A phenylalanine on a helix of the target, a GRAM domain-containing protein from Tumebacillus, was the landmark of this site: the starting nanobody met its ring with both framework and CDR3 residues. Binding and structures here were predicted by a model, never measured in an assay.

Target sequence: MEDVLTSAGEQTLWSGLANRTQNAFRAVSGTLYLTNRKLSFVVHPFDSNVWGQNWSAELHEIKAVDLHPIDLKDLFGGGLRKRLRVEMVDGSVELFVVNHLERVIALLRQQIC

Starting nanobody: QVQLQESGGGLVQAGGSLRLSCAASGTIFSINDTGWYRQAPGKEREFVATILRSGTTIYADSVKGRFTISRDNAKNTVYLQMNSLKPEDTAVYYCAVRYFYGGNDLLYTEYWGQGTQVTVSS

Predicted structure:
């Protein structure tokens, strides 16, 4: 798995468990990897995650990262916790529940300057 | 292997009551978050109520004051008491559990029941 995510010269800077919001009633468990070139989400191979998909973005495709506040309307979508909000240059948004959210935001902001 | 079975649905007149049950095998509700969702024909599935493993309950605005979620740990069963039913409550009701793997809050998946039909006639 790690060999598929990294190539020569690419270095993993951080990784951690995450839940990627699909909609207001679903989030998919996986691992979020930050390298010197990209941010990647790899779905855990649980049977119930068969509909979940991997996701990735090159760092230059990321416009901003922020804290997304608690939103009880997204209850099973991860909204019981503050989430990592990743805004793409194309205007799309991804939401992830991660531990140590403020540290992760700070680290990502260093990489996308 | 987690399996959920809903029961208690049926046809009821507006203003009436129904009690839905969700029984589980392969997990224990008291250590997981459990919820009810519903899907009316032609609409997206929507949140109804949740009981967290802490015992905290959360309701959609549309059902607050009419529906009550509860958990019987001895029977490993979650209930949805639905009072003052309206025709707009007509839907298939699904039980769902957020099953946690080990001690990590972020390592979970969701299991869903097959659903039970609730039809409220005017």
């Amino acid at each position: 798995m790690e060999d598929v995510l990294t190539s020569a010269g690419e270095q993993t800077l951080w990784s951690g468990l995450a839940n990627r919001t699909q909609n207001a009633f679903r989030a998919v468990s996986g691992t979020l990897y930050l390298t010197n070139r990209k941010l990647s989400f790899v779905v855990h191979p649980f049977d119930s995650n068969v509909w979940g998909q991997n996701w990735s973005a090159e760092l230059h495709e990321i416009k901003a990262v922020d804290l997304h506040p608690i939103d009880l309307k997204d209850l099973f979508g991860g909204g019981l916790r503050k989430r990592l909000r990743v805004e793409m240059v194309d205007g799309s948004v991804e939401l992830f529940v991660v531990n140590h959210l403020e540290r992760v935001i700070a680290l990502l902001r260093q990489q996308i300057c | 292997q987690v399996q959920l079975q809903e029961s208690g649905g049926g046809l009821v007149q507006a203003g009436g009551s129904l009690r839905l049950s969700c029984a589980a095998s392969g997990t224990i509700f008291s250590i997981n978050d459990t919820g009810w969702y519903r899907q009316a024909p032609g609409k997206e599935r929507e949140f109804v109520a949740t009981i967290l493993r802490s015992g905290t309950t959360i309701y959609a605005d549309s059902v607050k004051g009419r529906f009550t979620i509860s958990r019987d740990n001895a029977k490993n069963t979650v209930y949805l008491q639905m009072n003052s039913l309206k025709p707009e409550d007509t839907a298939v009701y699904y039980c769902a559990v957020r099953y946690f793997y080990g001690g990590n809050d972020l390592l979970y998946t969701e299991y869903w029941g097959q659903g039970t039909q609730v039809t409220v006639s005017s």

Numbering runs sequentially along each chain, without an antibody scheme. That phenylalanine was target F76, next to L75, and CDR3 also reached across nearby strands and loops. Each trial put one mutation into the parent sequence, meaning the best design up to then.

The first trial was T50S, in CDR2, where the threonine rested against target L75. The binder came out likely on par with the parent sequence, which stayed. Serine only grazed L75, suggesting that the lost methyl group contributed little.

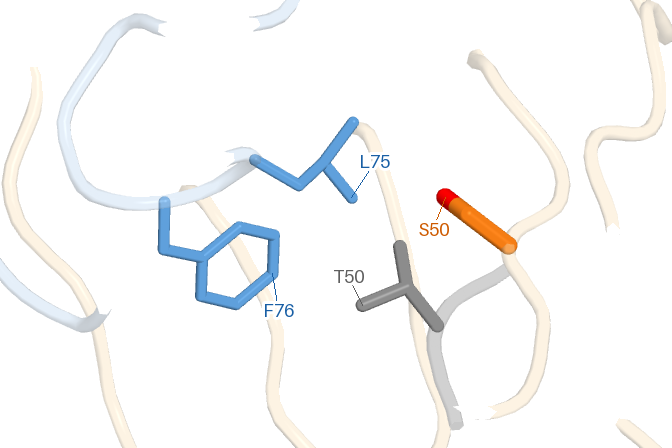
T50S near target L75 and F76, with the old side chain gray, the new one orange and target residues blue. Dashes in these pictures mark polar contacts in a single prediction; the text goes by what most predictions agree on, which may be fewer bonds.

Next, E110K reversed the charge of a CDR3 glutamate lying against target F76. Predicted affinity fell, and the mutation was dropped. The model could not place this variant confidently, but a positive charge may have been unwelcome so near target R26.

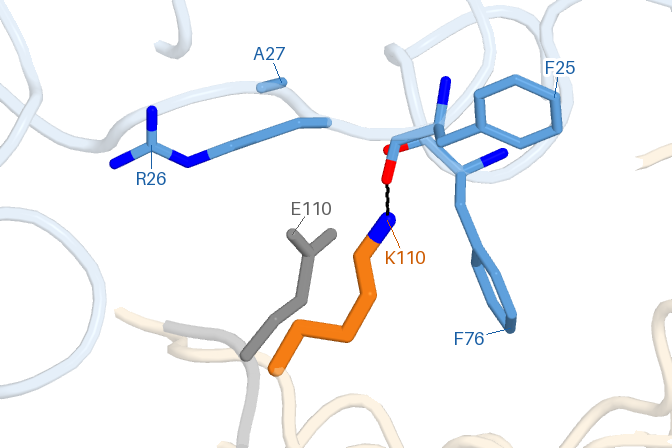
E110K with target F25, R26, A27 and F76.

T109V replaced a CDR3 threonine touching target S48. It was predicted to bind about the same and was not kept. Valine held on to S48 and also reached target F46, but the added nonpolar contact brought no clear benefit.

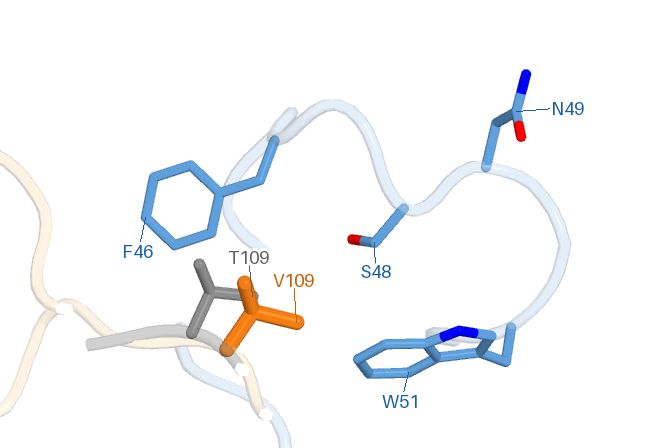
T109V with target F46, S48, N49 and W51.

E110N swapped the glutamate against target F76 for a shorter, neutral amide. This binder was likely tighter and became the parent sequence. Asparagine hydrogen-bonded to the backbone of target A27, while binder R98 lost its bond to the target L75 backbone. Removing a charge beside an aromatic ring plausibly lowered the cost of shedding water.

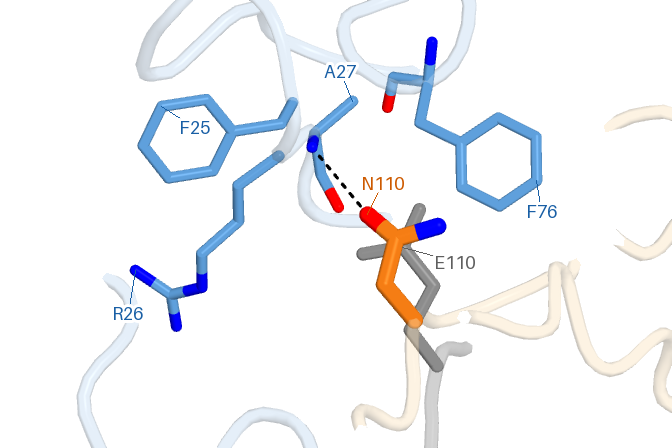
E110N with target F25, R26, A27 and F76.

R98V shortened a CDR3 arginine that lay against target F76. Predicted affinity dropped sharply, so arginine stayed. No reliable pose emerged; valine was probably too short to cover the ring as arginine's long side chain had.

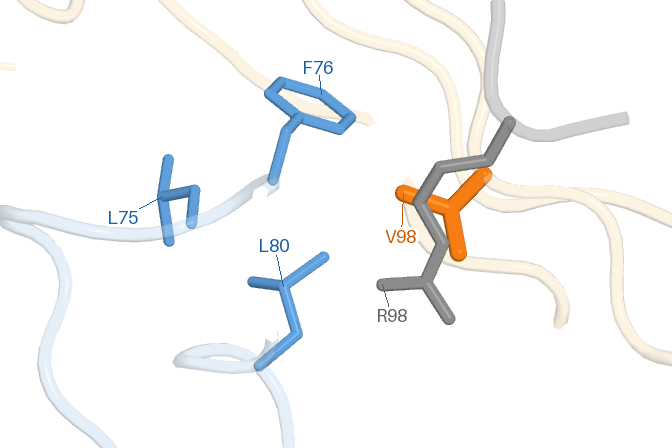
R98V with target L75, F76 and L80.

N110S changed the asparagine bonded to the target A27 backbone. The model had it binding much as before, and N110 remained. Serine only brushed target R26 and F76, and binder T109 lost contact with target S48. Being neutral and polar may thus have mattered more than the A27 bond.

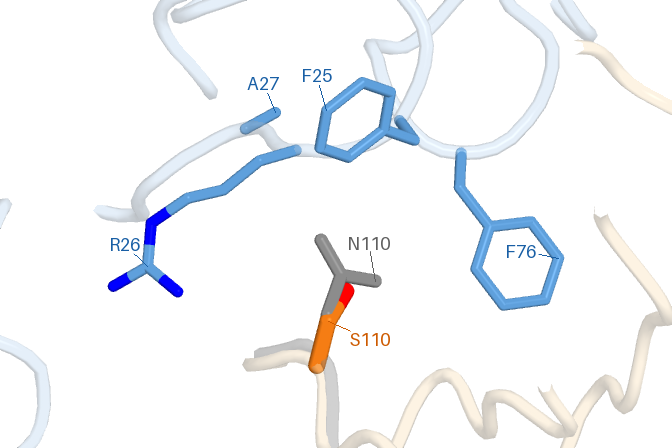
N110S with target F25, R26, A27 and F76.

L106R altered a CDR3 leucine nestled against target L17, V97, V98 and N99, its backbone hydrogen-bonded to target N19 and S29. The binder was likely far looser, and the mutation was discarded. Arginine kept the backbone bonds and added one to N99, while binder R98 and N110 gained bonds to the target backbone. However, it lost L17 and V98 and put positive charge near target R81, which apparently outweighed those gains.

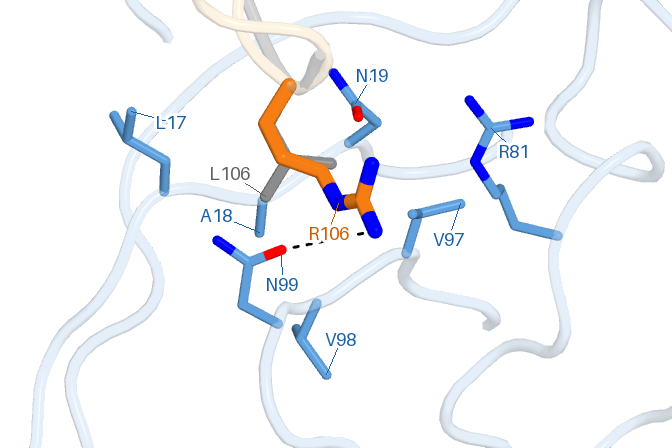
L106R with target L17, N19, R81, V97, V98 and N99.

L106W tried a large aromatic in place of the same leucine, on the patch around target L17 and V97. Predicted affinity fell steeply, and leucine stayed. The binding geometry was uncertain, but tryptophan's bulk suggests that this patch needed the right shape as well as hydrophobicity.

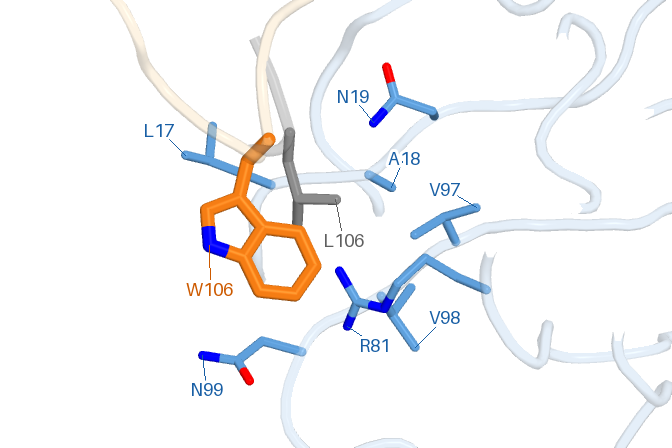
L106W with target L17, N19, V97 and V98.

D33V replaced a CDR1 aspartate that only skimmed target F76. It was predicted to bind far worse and was set aside. Valine packed against F76 and binder D105 gained a salt bridge to target R81, while binder Y101 lost target F46. These changes did not readily explain so large a loss.

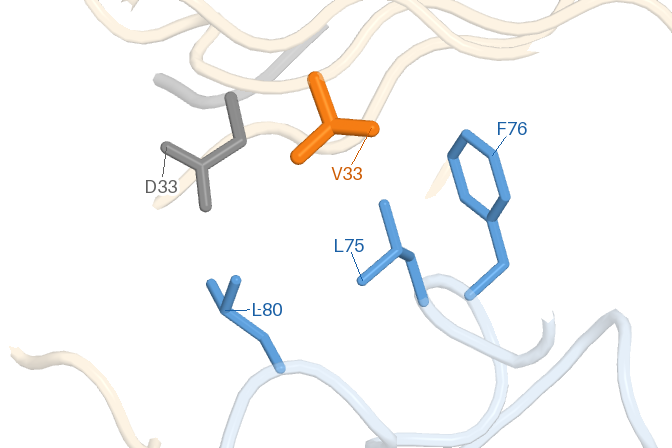
D33V with target L75, F76 and L80.

Y108M changed a CDR3 tyrosine that touched target N19 and bonded through its backbone to target S29. The binder was likely tighter, so M108 joined N110 in the parent sequence. Methionine kept both interactions, and the salt bridge between binder D105 and target R81 appeared. A flexible side chain may have let the loop settle better, though the bridge had also formed with D33V and was no guarantee of improvement.

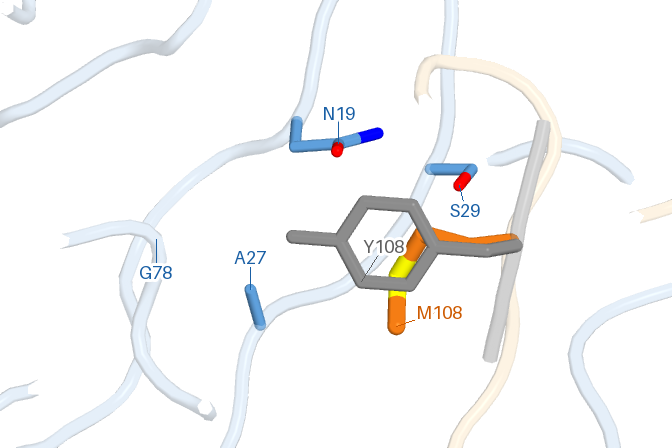
Y108M with target N19, A27, S29 and G78.

A96R enlarged an alanine at the base of CDR3 that sat against target F76. Predicted affinity was greatly reduced, and alanine stayed. The model found no convincing arrangement, probably because a long, charged side chain crowded the space the ring occupied.

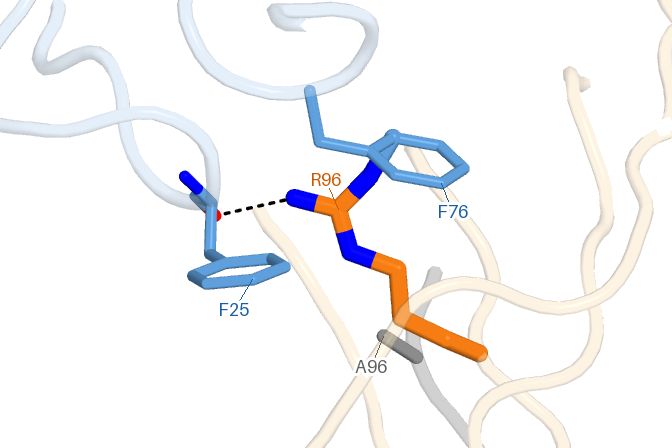
A96R with target F25 and F76.

L106N put a small amide in place of the leucine against target L17, V97, V98 and N99. It was expected to bind far worse and was dropped. No pose could be trusted, but with charged, bulky and polar replacements all faring badly, leucine's nonpolar fit looked like the common explanation.

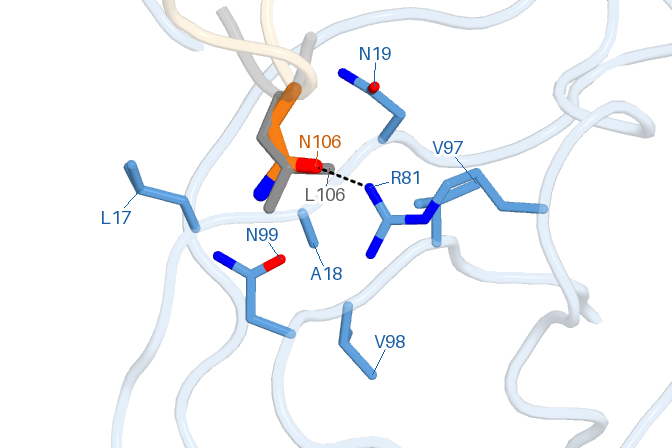
L106N with target L17, N19, V97 and V98.

D105S removed the CDR3 aspartate paired with target R81. The binder was likely looser, so the parent sequence stood. Serine made only glancing contact with target N19 and R81, and binder F47 lost target L75. The charge pair seemed useful in this background, although the L75 contact could also have counted.

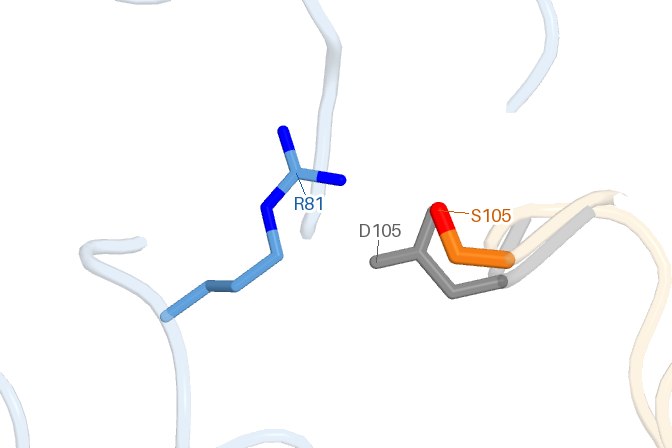
D105S with target R81.

R98G stripped away the arginine side chain lying on target F76. Predicted affinity dropped heavily, and the mutation was not kept. As with valine, the model could not settle on a pose. Both results suggested that this position needed reach, and glycine may also have loosened the loop.

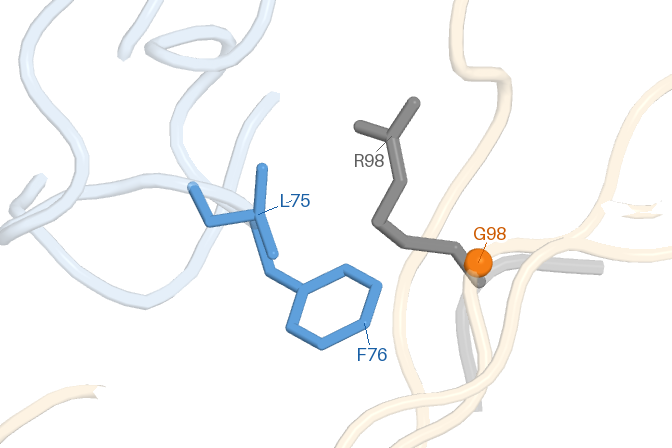
R98G with target L75 and F76.

Y111W enlarged a CDR3 tyrosine that hardly reached target S48. It was predicted to bind about as well, and tyrosine stayed. Tryptophan did pack against S48, but a small polar residue presumably offered the larger ring little to gain.

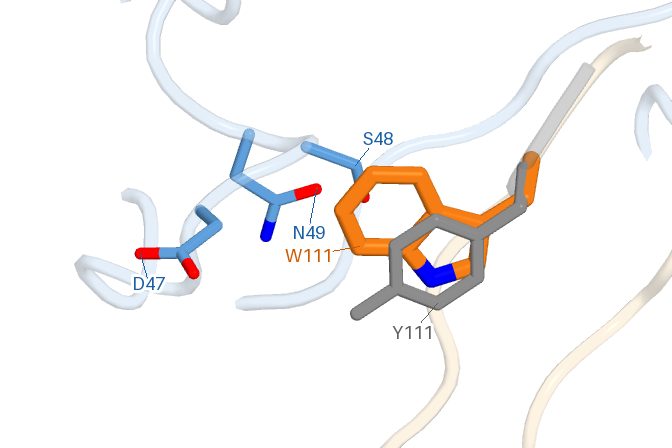
Y111W with target D47, S48 and N49.

N110Q lengthened the amide bonded to the target A27 backbone. This binder was likely tighter and became the parent sequence. Glutamine bonded to the target F76 backbone instead, its own backbone bonded to target S48, and binder M108 reached target A27. The extra length may have seated the loop better, even though binder L52 lost target L80 and the D105 salt bridge disappeared.

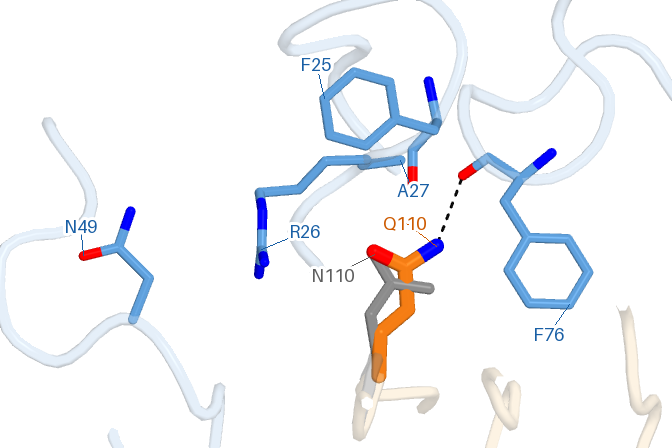
N110Q with target F25, R26, A27, N49 and F76.

A96R was then tried with Q110 present, again replacing the alanine against target F76. Predicted affinity fell sharply, and the parent sequence was unchanged. This time arginine could be placed, touching F76 and bonding to the target F25 backbone, but that probably did not repay the crowding or the buried charge.

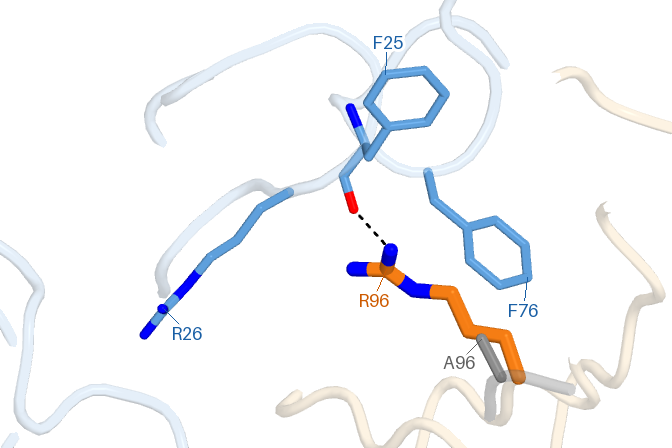
A96R with target F25, R26 and F76.

D33F replaced the CDR1 aspartate at the fringe of target F76 and L80. It was predicted to bind worse and was dropped. Phenylalanine packed on both, binder R98 bonded to the F76 backbone, binder M108 reached target V28 and the D105 salt bridge returned, while binder I58 lost target L75. The contacts again explained little; aspartate may have helped shape the binder's own loops.

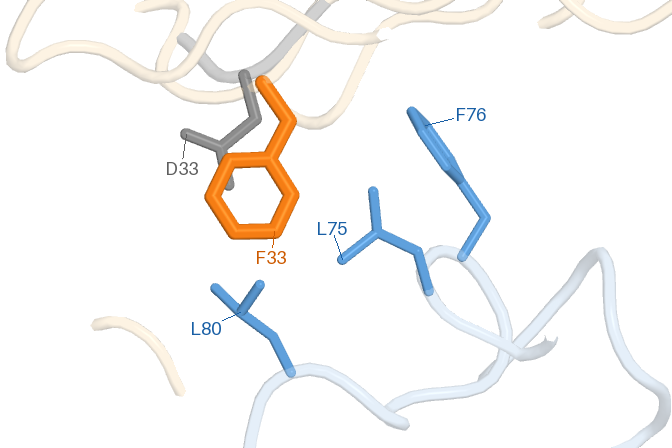
D33F with target L75, F76 and L80.

The best design overall therefore carried Y108M and E110Q, the latter reached through asparagine. Its predicted binding was far better than the starting nanobody's, with moderate confidence in the modelled interface.

Final nanobody: QVQLQESGGGLVQAGGSLRLSCAASGTIFSINDTGWYRQAPGKEREFVATILRSGTTIYADSVKGRFTISRDNAKNTVYLQMNSLKPEDTAVYYCAVRYFYGGNDLLMTQYWGQGTQVTVSS

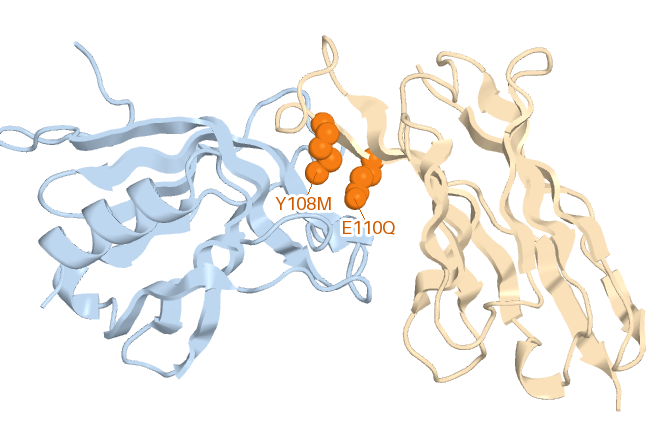
The final complex, with the target pale blue, the binder pale orange and side chains that differ from the start as orange spheres.

For this target, the predictions favored enclosing F76 with binder Y37, a small A96 and a long R98. Binder F47, T50 and I58 covered target L75, and Y37, R45 and W112 met target F25, though of these only T50 was varied. Along CDR3, the model preferred leucine at 106 against target L17, V97 and V98, flexible methionine at 108, and a neutral polar residue at 110, ideally glutamine. Backbone bonds to target N19, S29 and S48 held that loop, while binder Y101 and L107 covered target F46.

Aspartate was favored at binder 33 and 105, whereas 50, 109 and 111 tolerated the conservative swaps tried. The predictions argued against charge at 110, arginine at 96, shortening 98, hydrophobic residues at 33, and charged, polar or oversized replacements at 106. Extra contacts alone were a poor guide to better predicted binding.